# Fitting a nanobody to an exposed β-sheet

An exposed β-sheet poses an awkward chemical problem: greasy valines lie among charged side chains and backbone groups, and a binder must compensate for the water it strips from the polar ones. Here the sheet, with a helix alongside, belongs to the dissimilatory siroheme-sulfite reductase gamma subunit-like protein from Desulfovibrionales.

Target sequence: MSVTPEALLAKVKEMYPEIAKYKLKADMRYDEAKKTWVLELVKNGHVLVTHIEAEDAEKCLGGVECVYLTHQVGQFIRVYCEGGDSCKV

Starting nanobody (VHH), 120 residues: QLQLVESGGGLVQAGGSLRLSCTASGFADRMGWFRQGPGKEREFVASIISDGRAIYYADSVKGRFTISRDNAKNTLYLQMNSLKSEDTAVYYCAAYKYPSHSSGEAEVYWGKGTRVTVSS

Predicted starting complex, target first:
Amino acid sequence: MSVTPEALLAKVKEMYPEIAKYKLKADMRYDEAKKTWVLELVKNGHVLVTHIEAEDAEKCLGGVECVYLTHQVGQFIRVYCEGGDSCKV
Amino acid sequence: QLQLVESGGGLVQAGGSLRLSCTASGFADRMGWFRQGPGKEREFVASIISDGRAIYYADSVKGRFTISRDNAKNTLYLQMNSLKSEDTAVYYCAAYKYPSHSSGEAEVYWGKGTRVTVSS
Repeated sequence: MSVTPEALLAKVKEMYPEIAKYKLKADMRYDEAKKTWVLELVKNGHVLVTHIEAEDAEKCLGGVECVYLTHQVGQFIRVYCEGGDSCKV
Repeated sequence: QLQLVESGGGLVQAGGSLRLSCTASGFADRMGWFRQGPGKEREFVASIISDGRAIYYADSVKGRFTISRDNAKNTLYLQMNSLKSEDTAVYYCAAYKYPSHSSGEAEVYWGKGTRVTVSS
């Protein structure tokens, strides 16, 4: 399965329905200089950047594992949406 | 340490237009505009990533404001059309530097702001 920004982003949104719930903006791109995929999560003035190695991205789309994304995304949502004031509608 | 200098603020009649500029002292992965109106908390207006592909707007300005950047000049722009009294605020430029390692929250740098006043 070829890795594309669209496929990775769709998988991330599937794993974190909170992105839609809290109206976070999400973007996926490939950074040629660093040879990594970059996930950006944006809510108001806060930006979480997650670099994903190409091997890890392939594993995630292939259904092997995506566990390394869970803590950073979850913590961002908890700090800025569920535990803080910046994510309120 | 990025330094940001905004310009282009001023007094304008409702329905009018203004163009804001922000020059950064170096490259930023993302740049954006925020504003703080009288008696209000600072709110997001718009942001744009360095390659111009991920552009976000607050709902209150969508369709009226256009964000852009010129990477050769490290300059961010905000074209504000159809201005309303509600747009009266100090507008702040923000620049984001992404972490050099795998993951983390981006460091943000702020300008001093430029005042926009929309009169009726």

All structures and binding effects described here are computed rather than measured. Each mutant is built from the best design so far, called the template. Numbering runs sequentially along each chain, without an antibody scheme.

## 1. Ser102→Arg

Is binding impaired by Ser102→Arg? Not at all; predicted binding improves, and this mutant becomes the template. Either residue makes a backbone hydrogen bond to target His51. Elsewhere, binder Arg53 gains a salt bridge to target Asp27, and binder Tyr98 trades target Val47 for Val38, so the benefit may be indirect.

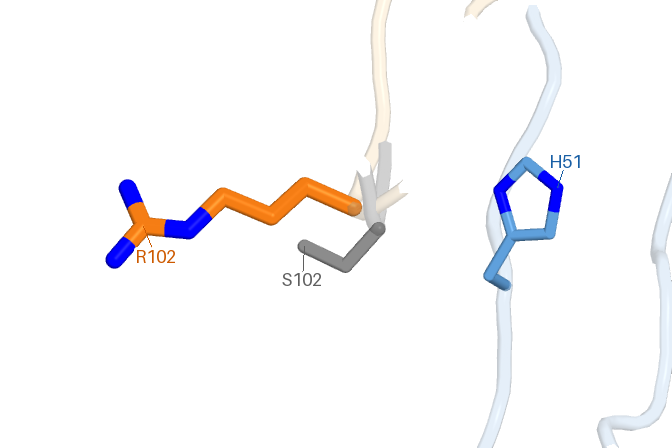
Ser102→Arg beside target His51, with the old side chain gray, the new one orange and the target blue. The close-ups each come from a single predicted structure, whose polar contacts are dashed; the description keeps to bonds found in a majority of the models.

## 2. Gly104→Ser

Would Gly104→Ser disrupt binding? Yes, modelled binding weakens, so glycine stays. The backbone hydrogen bond with target Val49 survives, but binder Ala106 no longer rests against target Val47. A side chain may crowd this closely paired stretch of backbone.

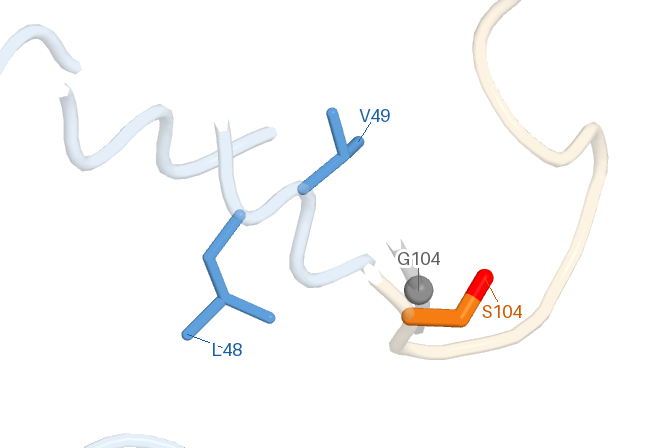
Gly104→Ser beside target Leu48 and Val49.

## 3. Arg53→Lys

Where does Arg53→Lys stand against the template? Level in predicted binding, and arginine stays. Lysine loses the salt bridge to target Asp27 and finds no lasting replacement, suggesting that this charge pair contributes little.

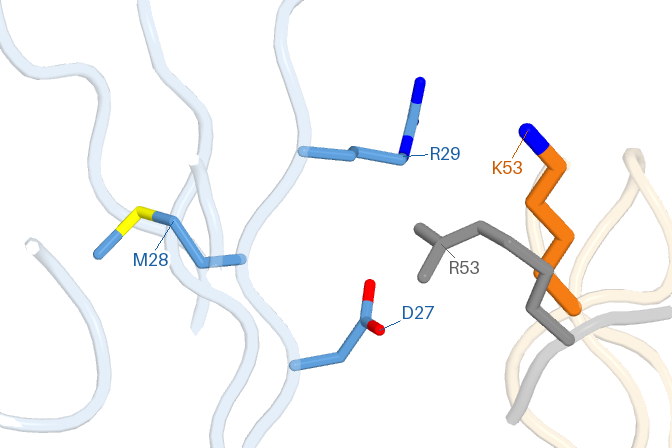
Arg53→Lys near target Asp27, Met28 and Arg29.

## 4. Arg102→Asn

Is binding impaired by Arg102→Asn? No, it's predicted to be preserved, and the template is unchanged. Asparagine keeps the backbone hydrogen bond to target His51, so arginine's length and charge appear unnecessary.

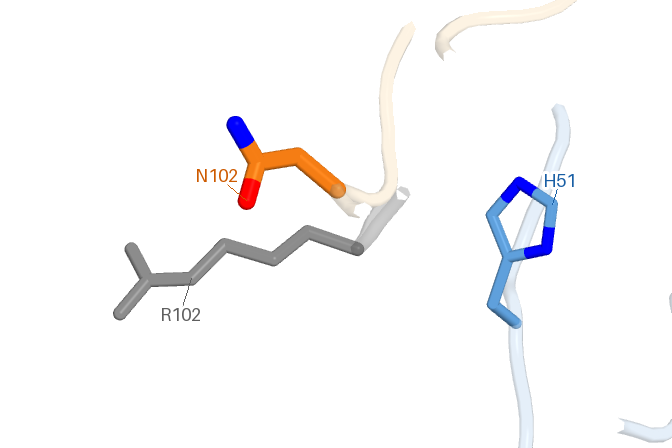
Arg102→Asn beside target His51.

## 5. Ser100→Phe

Would Ser100→Phe disrupt binding? No, computed binding looks undisturbed, and serine remains. Serine only grazes target Lys34 and His51, and phenylalanine settles against nothing. A hydrophobic ring generally helps only when it has a surface to cover.

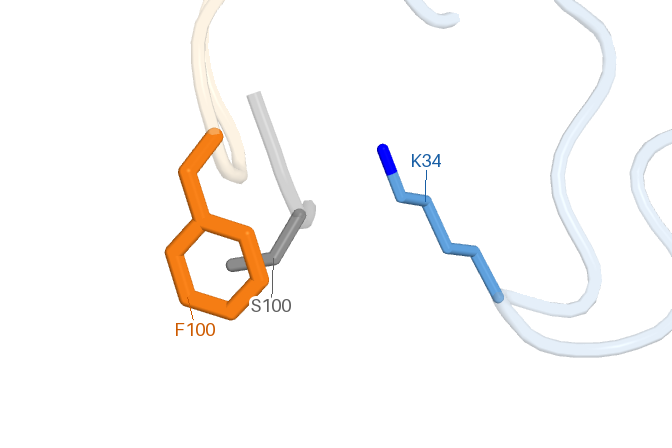
Ser100→Phe near target Lys34.

## 6. Tyr56→Trp/Ser103→Gly

Where does Tyr56→Trp/Ser103→Gly stand? Far behind the template in predicted binding, so both are dropped. Tryptophan keeps tyrosine's contacts with target Lys25 and Val42 and reaches Asp27, which loses its contacts with binder Arg53 and Ala54. Glycine gives up serine's fit against target Thr50 and its hydrogen bond to Gln72. Either mutation could be responsible.

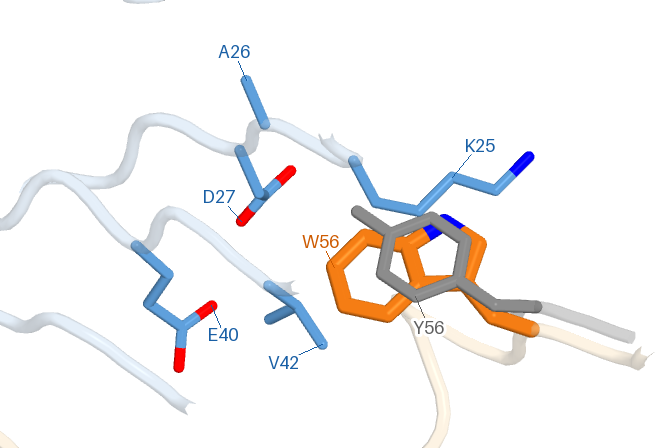
Tyr56→Trp among target Lys25, Asp27 and Val42.

## 7. Tyr98→His/Ser103→Glu

Is binding impaired by Tyr98→His/Ser103→Glu? Yes, severely in the prediction, and neither is kept. In the template, Tyr98 covers target Val38 and Val49 and hydrogen-bonds to Glu40, while Ser103 meets target Thr50 and Gln72. The mutant cannot be placed reliably, so its contacts are unknown. The smaller ring or the added charge could be at fault.

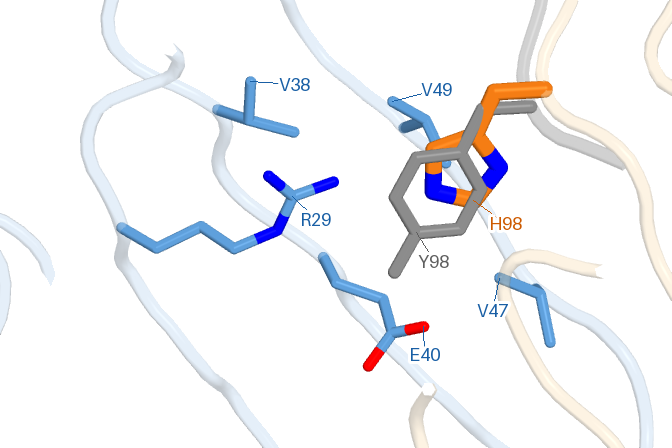
Tyr98→His overlaid on the template's pose, near target Val38, Glu40 and Val49.

## 8. Ile49→Asn

Would Ile49→Asn disrupt binding? No, it enhances predicted binding and joins the template. Isoleucine skims target Asp27, Arg29 and Glu40; asparagine just brushes Asp27, and binder Arg53 loses its salt bridge. These contacts don't explain the gain, though a polar amide plausibly suits such charged surroundings better than a hydrocarbon.

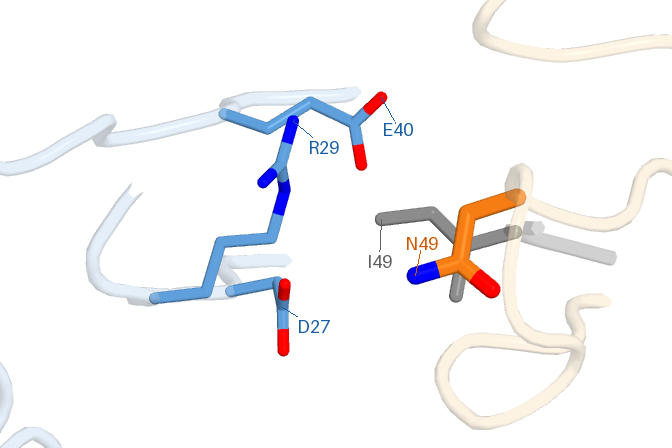
Ile49→Asn near target Asp27, Arg29 and Glu40.

## 9. Gly104→Phe

How does Gly104→Phe compare with the template? Its modelled binding falls far behind, so glycine stays. The backbone bond to target Val49 persists, leaving no obvious cause in the contacts. Since serine hurts and phenylalanine hurts more, this position may need glycine's small size or its freedom of backbone angles.

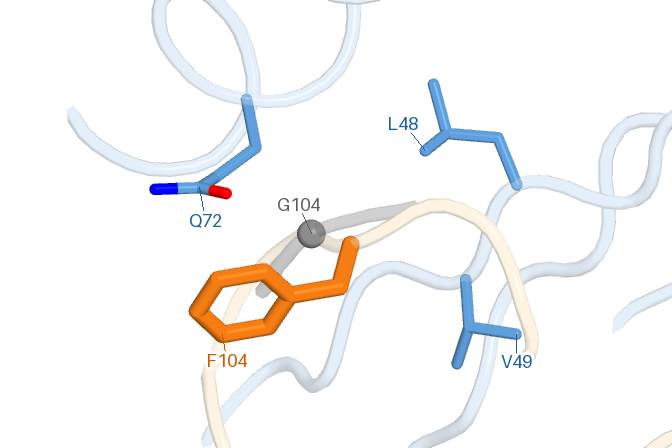
Gly104→Phe beside target Leu48, Val49 and Gln72.

## 10. Arg30→Lys/Arg102→His

Is binding impaired by Arg30→Lys/Arg102→His? Yes, computed binding drops sharply, and the pair is discarded. Lysine retains the salt bridge to target Glu40 but lacks arginine's close fit against it. His102 makes a backbone bond with target His51, which Arg102 now only grazes, and binder Tyr56 loses target Lys25 and Val42. The two mutations' effects cannot be separated.

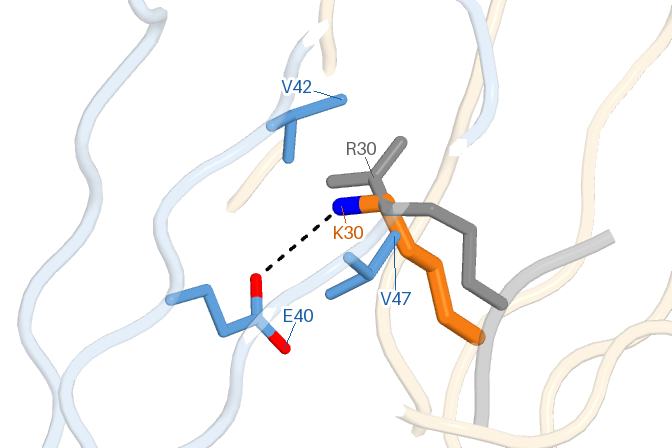
Arg30→Lys near target Glu40, Val42 and Val47.

## 11. Ala54→His/Ser103→Met

Would Ala54→His/Ser103→Met disrupt binding? Yes, the predicted loss is large, and the template stands. Position 54 still meets target Asp27, and 103 still meets Thr50 and Gln72, though binder Arg30 loses its snug fit on target Glu40. Added bulk at either position may unsettle the interface.

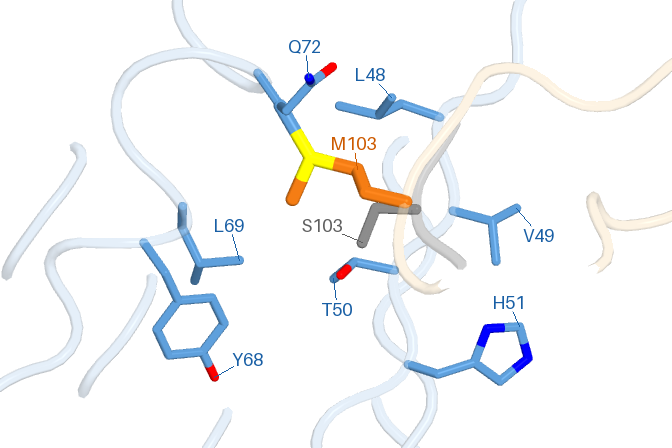
Ser103→Met among target Thr50, His51 and Gln72.

## 12. Tyr98→Arg

Where does Tyr98→Arg stand against the template? Far behind in predicted binding, so tyrosine stays. Its ring lies across target Val38, Glu40 and Val49, with a hydrogen bond to Glu40, whereas the arginine mutant yields no trustworthy arrangement. A charge complementary to Glu40 apparently cannot replace that aromatic surface.

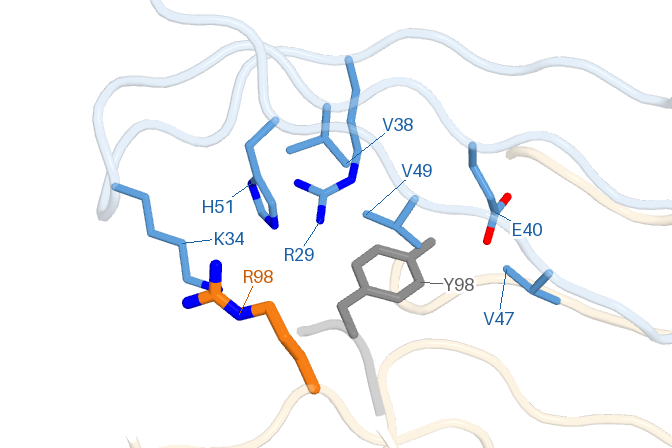
Tyr98→Arg overlaid on the template's pose, near target Val38, Glu40 and Val49.

## 13. Glu105→Phe

Is binding impaired by Glu105→Phe? Yes, it's predicted to weaken, and glutamate is retained. Phenylalanine nestles among target Leu48, Gln75, Phe76, Val79 and Tyr80, but sacrifices glutamate's hydrogen bonds to His46 and Tyr80. Broader hydrophobic contact seems not to repay the loss of the polar group.

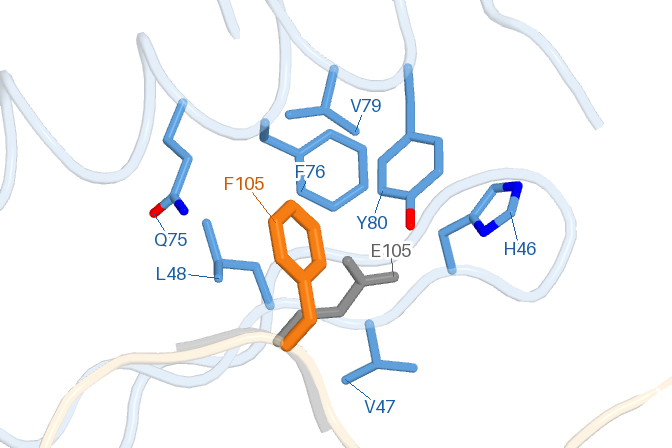
Glu105→Phe among target His46, Leu48, Phe76 and Tyr80.

## 14. Ser100→Tyr

Would Ser100→Tyr disrupt binding? No, modelled binding is about the same, and serine stays. Its glancing contacts with target Lys34 and His51 give way to nothing steady, and binder Pro99 loses its backbone bond to target His51. Like phenylalanine, tyrosine appears to find no useful partner here.

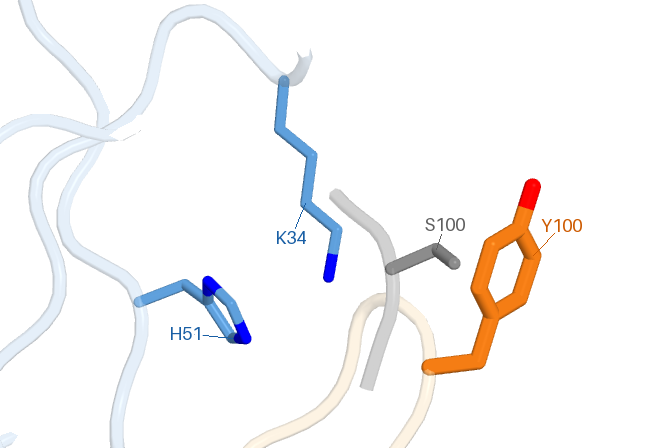
Ser100→Tyr near target Lys34 and His51.

## 15. Tyr56→Ala

How does Tyr56→Ala compare with the template? It trails in predicted binding and is set aside. Tyrosine leans on target Lys25 and Val42, which alanine scarcely reaches. A methyl group is probably too short to cover the valine and the lysine's hydrocarbon stem.

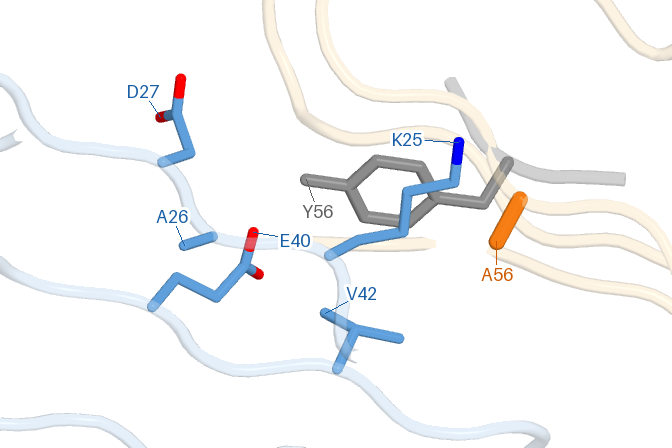
Tyr56→Ala near target Lys25 and Val42.

## 16. Tyr56→Lys

Is binding impaired by Tyr56→Lys? Yes, the computed loss is large, and the template holds. Lysine still touches target Lys25, but loses Val42 and brings its positive charge near target Lys43. Repulsion may explain why it fares worse than alanine.

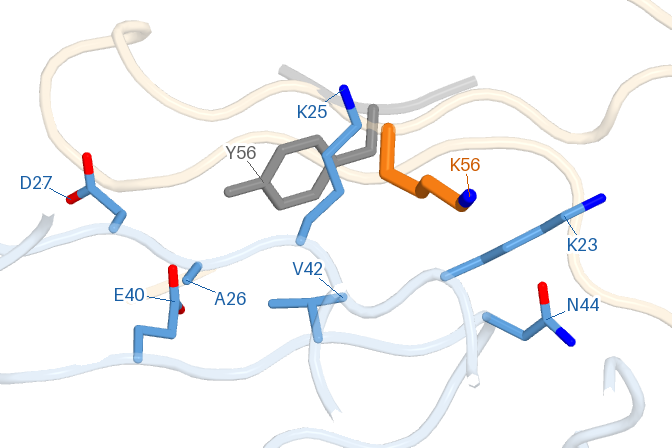
Tyr56→Lys near target Lys23, Lys25 and Val42.

## 17. Tyr56→Val/Arg102→Gly

Would Tyr56→Val/Arg102→Gly disrupt binding? No, predicted binding improves, and both enter the template. Valine preserves the contacts with target Lys25 and Val42, while glycine turns a light touch on target His51 into a hydrogen bond between backbones. Binder Arg30 shifts its packing from target Glu40 to Val42, and binder Glu105 loses its bond to target His46. Compact hydrophobic contact, easier backbone pairing or both may help.

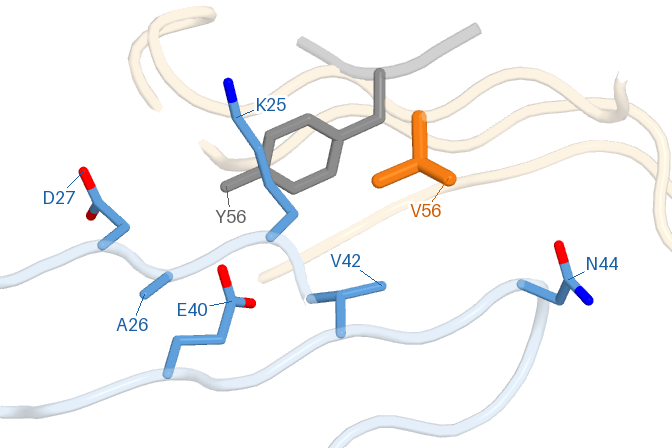
Tyr56→Val near target Lys25 and Val42.

## 18. Pro99→Gly

Where does Pro99→Gly stand against the template? Behind it in predicted binding, so proline stays. Glycine keeps the backbone bond to target His51 but loses the ring's contact with target Val49. Proline probably supplies both hydrophobic surface and loop stiffness.

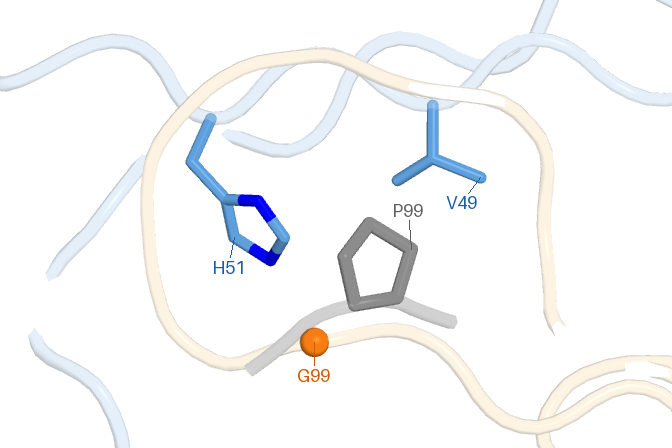
Pro99→Gly beside target Val49 and His51.

## What this target wants

The best design overall is mutant 17, which differs from the start by Ile49→Asn/Tyr56→Val/Ser102→Gly. Its predicted binding is far better than the start's, with moderate confidence in the modelled interface.

Final sequence: QLQLVESGGGLVQAGGSLRLSCTASGFADRMGWFRQGPGKEREFVASINSDGRAIVYADSVKGRFTISRDNAKNTLYLQMNSLKSEDTAVYYCAAYKYPSHGSGEAEVYWGKGTRVTVSS

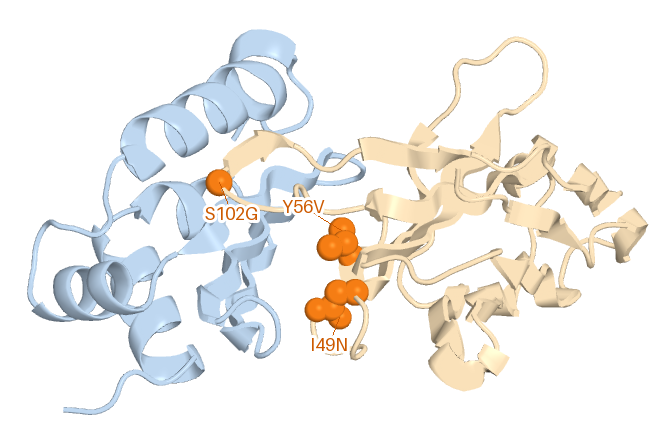
The final complex, with the target pale blue, the binder pale orange and side chains that differ from the start as orange spheres.

The predictions favor a binder loop that pairs with the target's strand, backbone to backbone: binder Gly102, Gly104 and Ala106 meet target His51, Val49 and Val47. They favor glycine at 104, the rings of Tyr98 and Pro99 over the target's valines, and a hydrogen-bonding Glu105 beside target Tyr80. Small, polar Ser103 is the safer choice, though its replacements all come paired with other mutations.

Outside that loop, the predictions favor polar asparagine at binder position 49 and, at 56, an uncharged side chain large enough to reach target Lys25 and Val42. Binder Arg30 forms a salt bridge with target Glu40 and looks worth keeping, although it is never changed alone.

The changes to avoid, on these predictions, are bulk at 104, arginine at 98, glycine at 99, phenylalanine at 105, and alanine or positive charge at 56. Aromatic rings at 100 bring no expected gain.